The starting design is a helical minibinder of 82 residues that lays its first and third helices against the target, a CopG-family ribbon-helix-helix protein from Xanthomonadaceae. All the structures and binding outcomes described here come from a model, and none has been measured.

Target sequence: MGRLPTSFINAHDADEIRRLAEKHGIPFNEAVRQIVALYFRQPFPLSRKRMGDSKTDRLPEMVAPRHVVEGIHALASSLGHTRGEVLRQIIRGTLRKRRGRD

Starting design: SEQEEQMADLFQDSYFDLQYGKDEGLDPAYVAETRKKVDDLKAEFEKIAASAKSEEELVRRSSALEDELNRVVSAFGKRIDQ

A model of the two together, with the target as the first chain:
Amino acid sequence: MGRLPTSFINAHDADEIRRLAEKHGIPFNEAVRQIVALYFRQPFPLSRKRMGDSKTDRLPEMVAPRHVVEGIHALASSLGHTRGEVLRQIIRGTLRKRRGRD
Amino acid sequence: SEQEEQMADLFQDSYFDLQYGKDEGLDPAYVAETRKKVDDLKAEFEKIAASAKSEEELVRRSSALEDELNRVVSAFGKRIDQ
Repeated sequence: MGRLPTSFINAHDADEIRRLAEKHGIPFNEAVRQIVALYFRQPFPLSRKRMGDSKTDRLPEMVAPRHVVEGIHALASSLGHTRGEVLRQIIRGTLRKRRGRD
Repeated sequence: SEQEEQMADLFQDSYFDLQYGKDEGLDPAYVAETRKKVDDLKAEFEKIAASAKSEEELVRRSSALEDELNRVVSAFGKRIDQ
């Protein structure tokens, strides 16, 4: 196990995570961990461009499997992003894919 | 160290957010005020990191600074949304 760093995300994405957490009866941090786990099971391409939107909501430091922590670090290095930016893109992309399946 | 990497990421993201807010037309005086706060916090963190003798000490001594940076970032983001 390892730790994902604190960062900030767009308010709309935070609201979507809260909605999912409420729907499934799980804590906010668990919803985030599940979203990130889904990405690592079926990865999709992340952008080399930073997301151009406001970031108002905190994504707290949280425990995650080591392969997730190491994977995020590797993606950040490869793309030239911070780990927070990688997390933001993973969250946004995974939430979009979930909506598409519905 | 883990705390140093985390804070470096937060500071880097903060500077990108400042530029984004400036590009979106946020009041230049507010952007400059916020940049000064971030600069001061970064300098303070660097002093702590230079003197701390363990990861545990670094985390403990930089905790309030991290909280303040988080408050600054959140407030700035909310101002962009207005």

On the binder's first helix, Asp9 forms a salt bridge with target Arg83, Asp13 with target Arg50 and Arg88, and Asp17 with target Lys55. Binder Gln6 and Leu10 rest against target Thr6, while binder Tyr20 meets a target loop at Gly52 and Asp53. On the third helix, Asn70 and Val73 lie against Phe8, in a strand of the target, and the binder's tail runs past target Thr56 and Ser54. This design is the first template. Each new design is made from the current template and compared with it, and replaces it only if it is predicted to do better.

The double mutation Y20R/I80T is predicted to diminish binding. In the template, binder Tyr20 lies over target Gly52 and Asp53 and hydrogen-bonds to the Gly52 backbone, while binder Ile80 leans on target Ser54. Both mutations therefore act on the same loop, exchanging a ring for a flexible charged chain and a hydrophobic side chain for a smaller polar one. The model cannot place this design reliably, so its contacts are unknown, and the pair does not show which mutation is responsible.

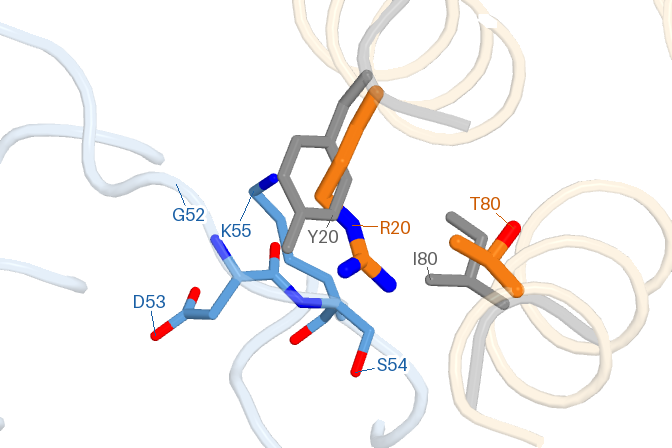
Y20R/I80T laid onto the template's pose near target Gly52, Asp53, Ser54 and Lys55, with old side chains gray, new ones orange and target residues blue. Each close-up shows one of several predicted models, with close polar atoms joined by dashes; some don't hold up in repeat predictions, and the text doesn't count them.

With Q12K/S74K, the design is far more likely to bind, by the model. Binder Lys12 rests on target Thr82 much as the glutamine does. Binder Lys74 gives up the serine's hydrogen bond to the backbone of target Thr56, and only grazes that residue and target Phe8. These contacts do not explain the gain, and neither mutation can be credited alone. Both lysines pass into the new template.

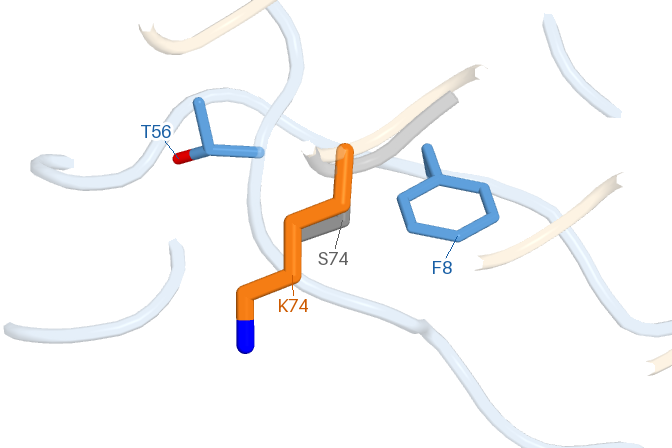
S74K beside target Phe8 and Thr56.

D13L is predicted to diminish binding sharply. Binder Asp13 pairs with target Arg50 and Arg88 and also hydrogen-bonds to target Thr82. Leucine has a similar branched shape but no charge and no side-chain hydrogen bonding, and with it the model finds no dependable arrangement of the complex. The likely lesson is that this arginine-rich site needs a negative partner, and that shape alone is too little.

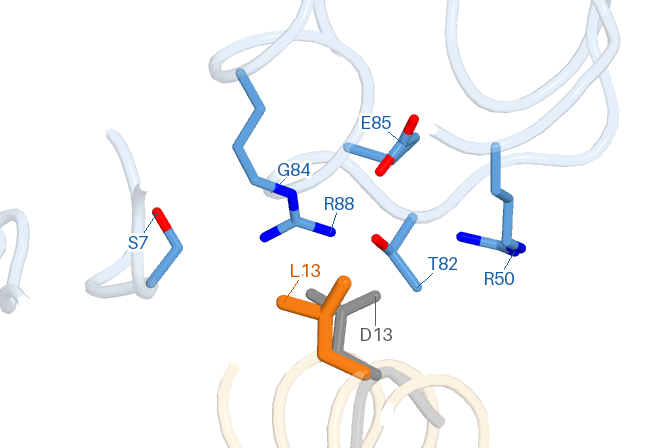
D13L laid onto the template's pose among target Ser7, Arg50, Thr82, Gly84, Glu85 and Arg88.

N70F gives a large predicted boost to binding. Where binder Asn70 touches only target Phe8, the phenylalanine also reaches target Thr56, Asp57 and Arg58. A broad nonpolar ring plausibly suits this spot because it can cover both an aromatic neighbor and the adjoining strand surface. Around it, binder Leu10 gains contact with target Phe8, binder Lys74 settles against target Thr56, and binder Asp67 forms a salt bridge with target Arg58, although binder Asp9 loses its hydrogen bond to the target Arg83 backbone. The template now carries Q12K/N70F/S74K.

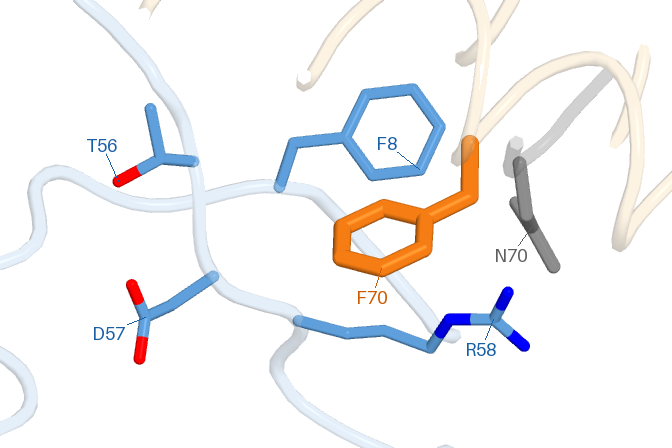
N70F with target Phe8, Thr56, Asp57 and Arg58.

The model rates F16Q/Y20R as less likely to bind than this template. Binder Gln16 still lies against target Arg50. Binder Arg20 keeps the tyrosine's hydrogen bond to the target Gly52 backbone and adds one to target Ser54, but no longer covers target Asp53. Binder Ile80 also leaves target Ser54, and binder Phe70 draws back from target Thr56 and Asp57. The extra hydrogen bond may be poor compensation for the aromatic surface removed, though the two mutations cannot be separated here.

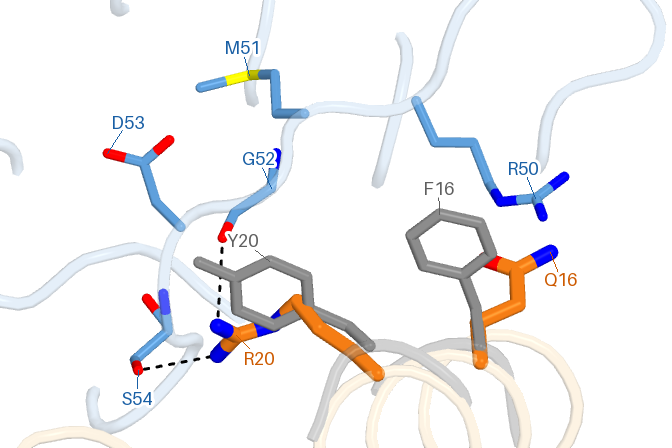
F16Q/Y20R along target Arg50, Met51, Gly52, Asp53 and Ser54.

L69V leaves predicted binding about where it is, so the template keeps its leucine. Binder Leu69 sits against target Phe8, which the shorter valine hardly reaches. Elsewhere, binder Glu2 and Glu66 gain salt bridges with target Arg83 and Arg58, respectively. Binder Phe70 again loses target Thr56 and Asp57, this time with no net cost, a warning against blaming an outcome on that shift alone.

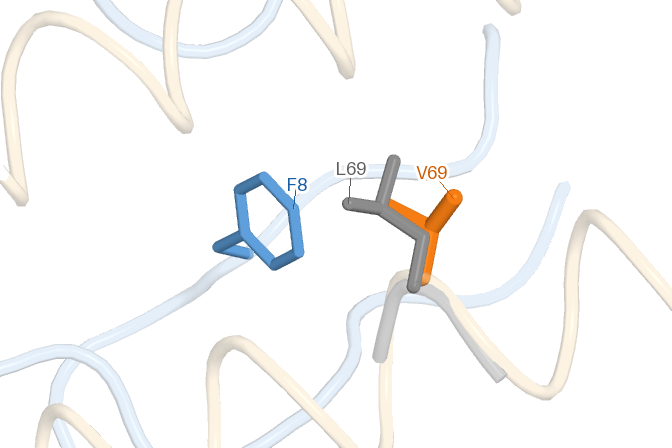
L69V next to target Phe8.

F16D/D17N also makes little difference to predicted binding. Binder Asp16 stays against target Arg50, as the phenylalanine does, and adds a salt bridge to it. Binder Asn17, now uncharged, loses the salt bridge to target Lys55 and only brushes that residue and target Asp53. A gain at one position may offset a loss at the other, or both positions may simply be tolerant. Neither mutation is kept.

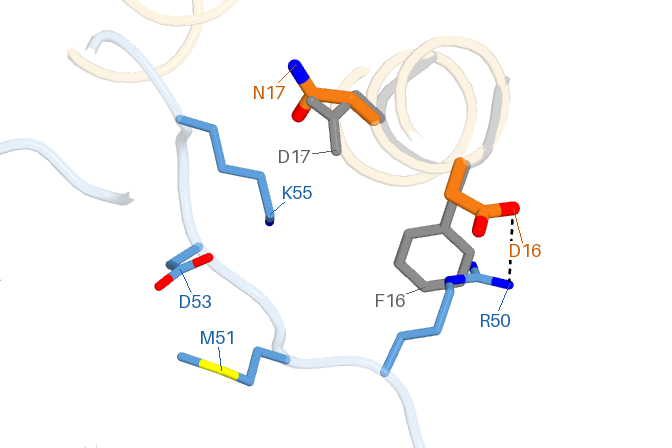
F16D/D17N near target Arg50, Met51, Asp53 and Lys55.

F70Y/D81T makes the design far less likely to bind, by the model. Binder Tyr70 retains the ring's contacts with target Phe8, Asp57 and Arg58, but meets target Thr56 through a hydrogen bond to its backbone. Binder Thr81 loses the aspartate's hydrogen bond to target Ser54 and scarcely reaches it. Burying a hydroxyl can be costly because it must shed water, and a loosened helix end could matter too. Either is possible, but such modest contact changes do not readily account for so large a drop.

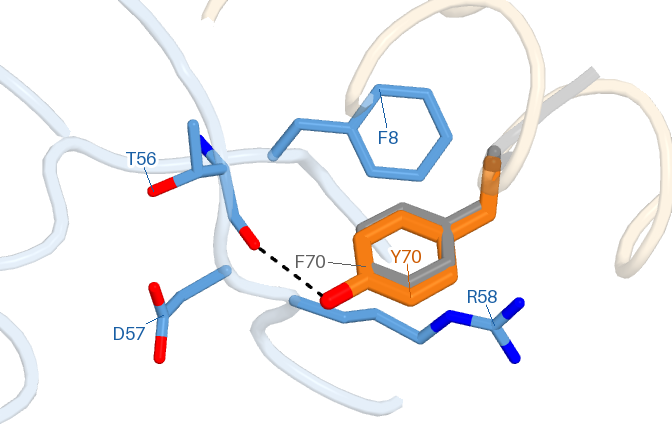
F70Y with target Phe8, Thr56, Asp57 and Arg58.

E2D is essentially neutral in the model and is not adopted. In the template, binder Glu2 forms a salt bridge with target Arg3, whereas aspartate, one carbon shorter, holds no lasting contact with the target. Binder Asp9 regains its hydrogen bond to the target Arg83 backbone, and binder Glu66 pairs with target Arg58. The salt bridge at the binder's tip appears dispensable.

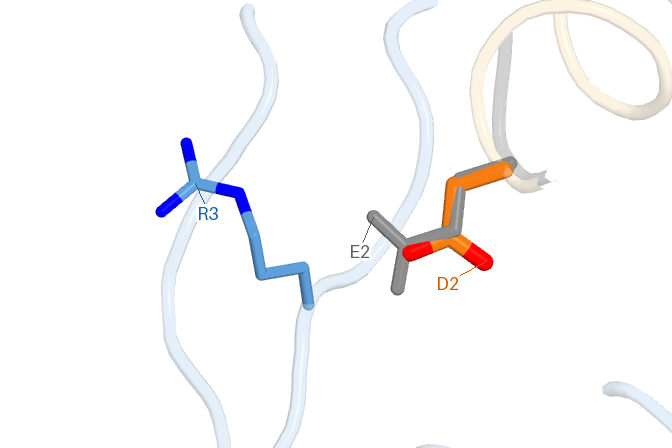
E2D beside target Arg3.

With Q6M, the design is about as likely to bind as the template, by the model. Binder Gln6 lies against target Pro5 and Thr6 and hydrogen-bonds to the Thr6 backbone. Methionine, similar in length but nonpolar, covers the same residues without that bond. Filling the space may matter more here than the polar group does. The template retains Gln6.

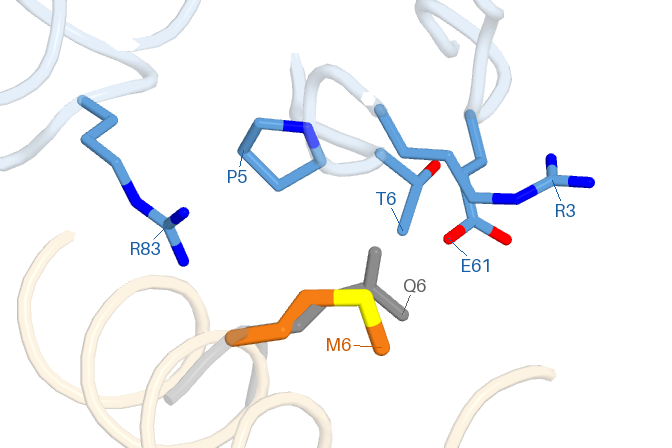
Q6M among target Arg3, Pro5, Thr6, Glu61 and Arg83.

K12R/Y20F is predicted to diminish binding greatly. Neither new side chain keeps a consistent hold on the target: binder Arg12 loses target Thr82, and binder Phe20 loses target Gly52 and Asp53. Binder Asp17 and Phe70 also sit less snugly. Phenylalanine lacks the hydroxyl through which tyrosine bonds to the target Gly52 backbone, which suggests that this group helps hold the ring on the loop. The mutation at position 12 may nevertheless share the blame.

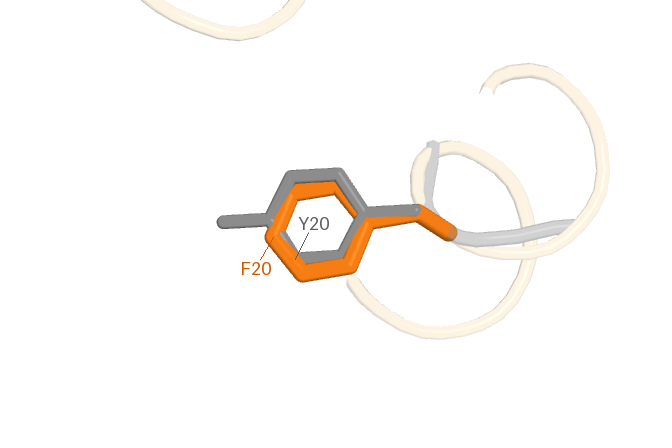
Y20F with the template laid onto the new pose, where no target residue is near enough to be drawn.

G77T lowers the modelled likelihood of binding. Binder Gly77 only skims target Ser54, Lys55 and Thr56, while threonine presses against Ser54 and hydrogen-bonds to the Lys55 backbone. Its binder neighbors Val73 and Lys78 gain contacts too. However, binder Tyr20 loses its bond to target Gly52 and its contact with target Asp53, and binder Ile80 parts from target Ser54. The absence of a side chain at position 77 probably leaves room for the loop to settle against those residues.

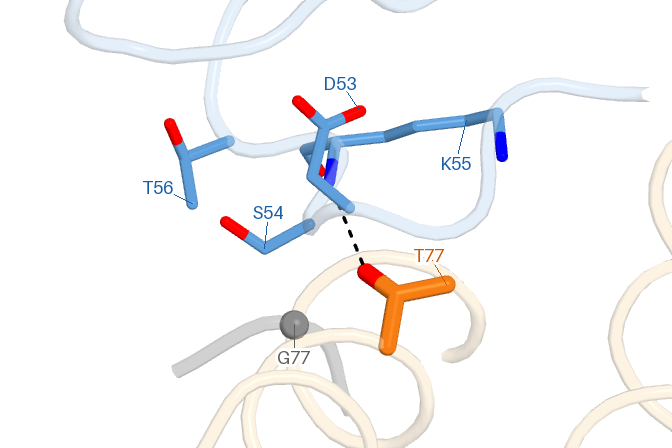
G77T beside target Asp53, Ser54, Lys55 and Thr56.

The D9F/F70D design is much less likely to bind, by the model, and cannot be positioned on the target with any certainty. It removes the charge that pairs binder Asp9 with target Arg83, along with the ring that binder Phe70 spreads across target Phe8 and Thr56 to Arg58. Since installing that ring helps so much, losing it is a reasonable suspect, but the effect of D9F is not isolated.

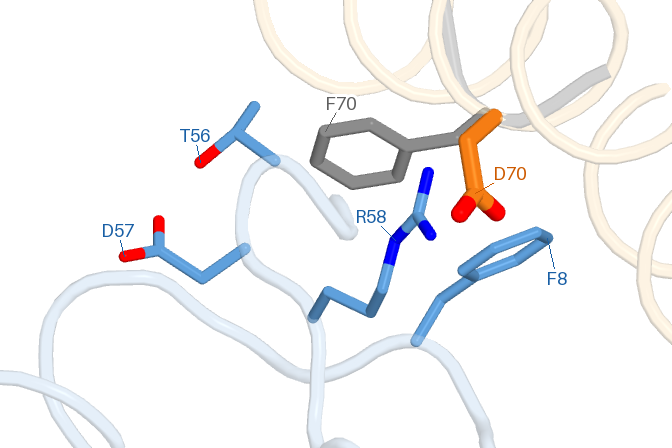
F70D laid onto the template's pose by target Phe8, Thr56, Asp57 and Arg58.

E66S has no appreciable effect on predicted binding. Binder Glu66 makes only glancing contact with target Thr6 and Arg58 in the template, and serine keeps just a faint touch on Arg58. Although the glutamate pairs with that arginine in several other designs, its charge does not seem to be needed.

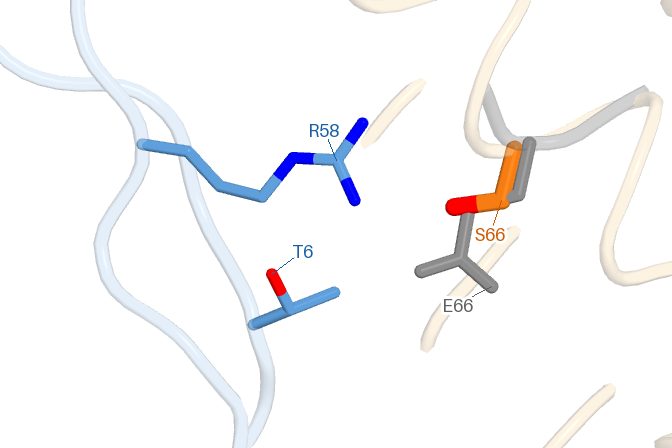
E66S near target Thr6 and Arg58.

E66L, at the same position, is predicted neither to boost nor to diminish binding. Binder Leu66 makes firmer contact with target Thr6 than the glutamate does, with no evident benefit. Acidic, small polar and hydrophobic side chains all fare alike, as might be expected at the rim of an interface. Glu66 stays in the template.

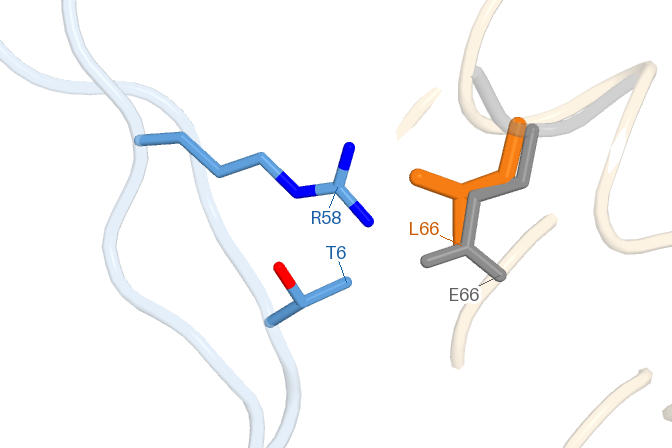
E66L near target Thr6 and Arg58.

For E2Y/V73D, the model predicts diminished binding. Binder Tyr2 trades the salt bridge with target Arg3 for close contact with target Arg3 and Glu61 and a hydrogen bond to the target Leu4 backbone. Binder Asp73 still touches target Phe8, but it puts a charge where valine offers a nonpolar surface, and binder Phe70 slips off target Thr56 and Asp57. A carboxylate against an aromatic ring is the more suspicious change on chemical grounds.

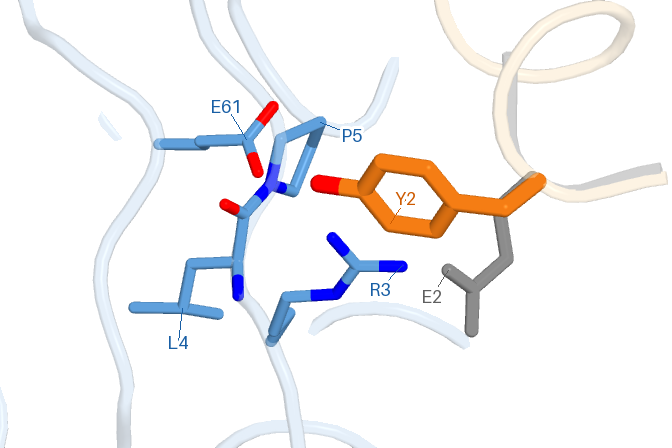
E2Y with target Arg3, Leu4, Pro5 and Glu61.

I80T on its own brings a steep fall in predicted binding. Binder Ile80 rests on target Ser54, whereas threonine makes no stable contact with the target, and binder Phe70 also loses target Thr56. The larger hydrophobic side chain may support the loop or steady the end of the binder's own helix. This result also means that the earlier Y20R/I80T outcome cannot be assigned to Y20R.

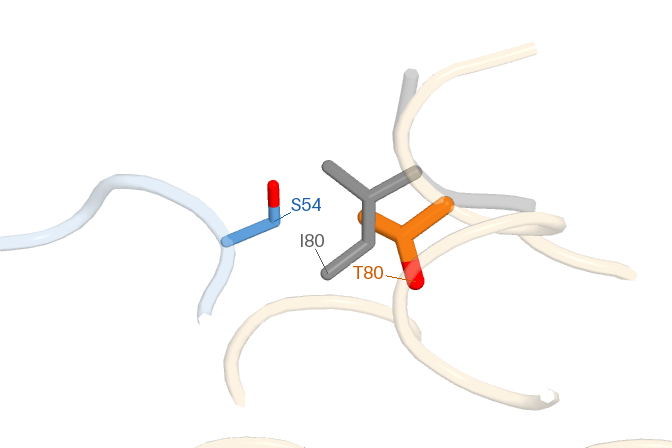
I80T beside target Ser54.

E2Y/K78H comes out level with the template in predicted binding and is not carried forward. Binder Tyr2 again meets target Arg3, Leu4 and Glu61, and binder His78 lies against target Thr56, which the lysine hardly reaches. Added contact need not make a better design. Because Tyr2 is tolerated here, V73D becomes the likelier cause of the decline with E2Y/V73D.

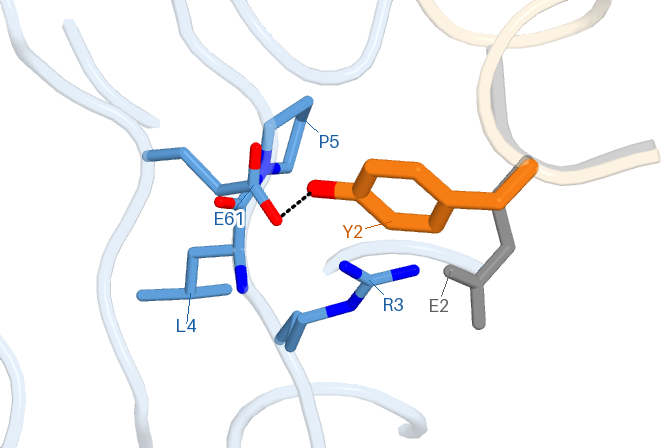
E2Y among target Arg3, Leu4, Pro5 and Glu61.

E2R/D17F leaves the modelled likelihood of binding roughly unchanged, and the template stands. Binder Arg2 lies against target Arg3, putting like charges together in place of a salt bridge. Binder Phe17 gives up the salt bridge to target Lys55 but covers that residue and target Ser54, while binder Ile80 loses its own contact with Ser54. The ring may compensate, but this suggests that the lost Ser54 contact is not the whole explanation for I80T.

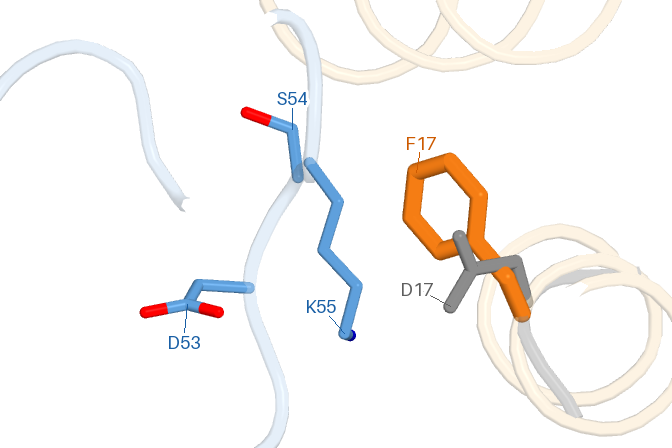
D17F beside target Asp53, Ser54 and Lys55.

The best design overall is the template carrying Q12K/N70F/S74K, which is far more likely to bind than the starting design, by the model.

Final design: SEQEEQMADLFKDSYFDLQYGKDEGLDPAYVAETRKKVDDLKAEFEKIAASAKSEEELVRRSSALEDELFRVVKAFGKRIDQ

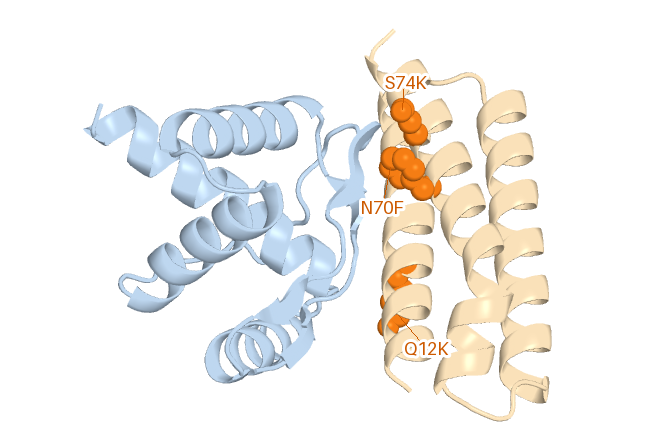
The whole final complex, with the target pale blue, the binder pale orange and the side chains of Q12K/N70F/S74K as orange spheres.

Against this target, the predictions favor a binder that meets the arginines with acidic side chains and covers Phe8 with nonpolar ones. The clearest cases are binder Asp13, which pairs with target Arg50 and Arg88, and binder Phe70, which spans target Phe8 and the strand from Thr56 to Arg58. Binder Asp9 and Val73 fit the same pattern, though they are tested only in double mutations, and Lys12 and Lys74 are favored as a pair. Along the target loop from Gly52 to Lys55, the model prefers a binder with isoleucine at 80, glycine at 77 and probably tyrosine at 20.

Binder positions 2, 6, 66 and 69 tolerate the mutations tried, as do 17 and 78 within the pairs tested, and an aspartate at 16 is accepted alongside Asn17. The predictions argue against a nonpolar residue at 13 and threonine at 77 or 80. Less directly, they argue against a negative charge facing target Phe8, replacing Tyr20, and combining Tyr70 with Thr81. They favor keeping the acidic anchor, the aromatic patch and the fit along the loop over collecting extra contacts at the edges.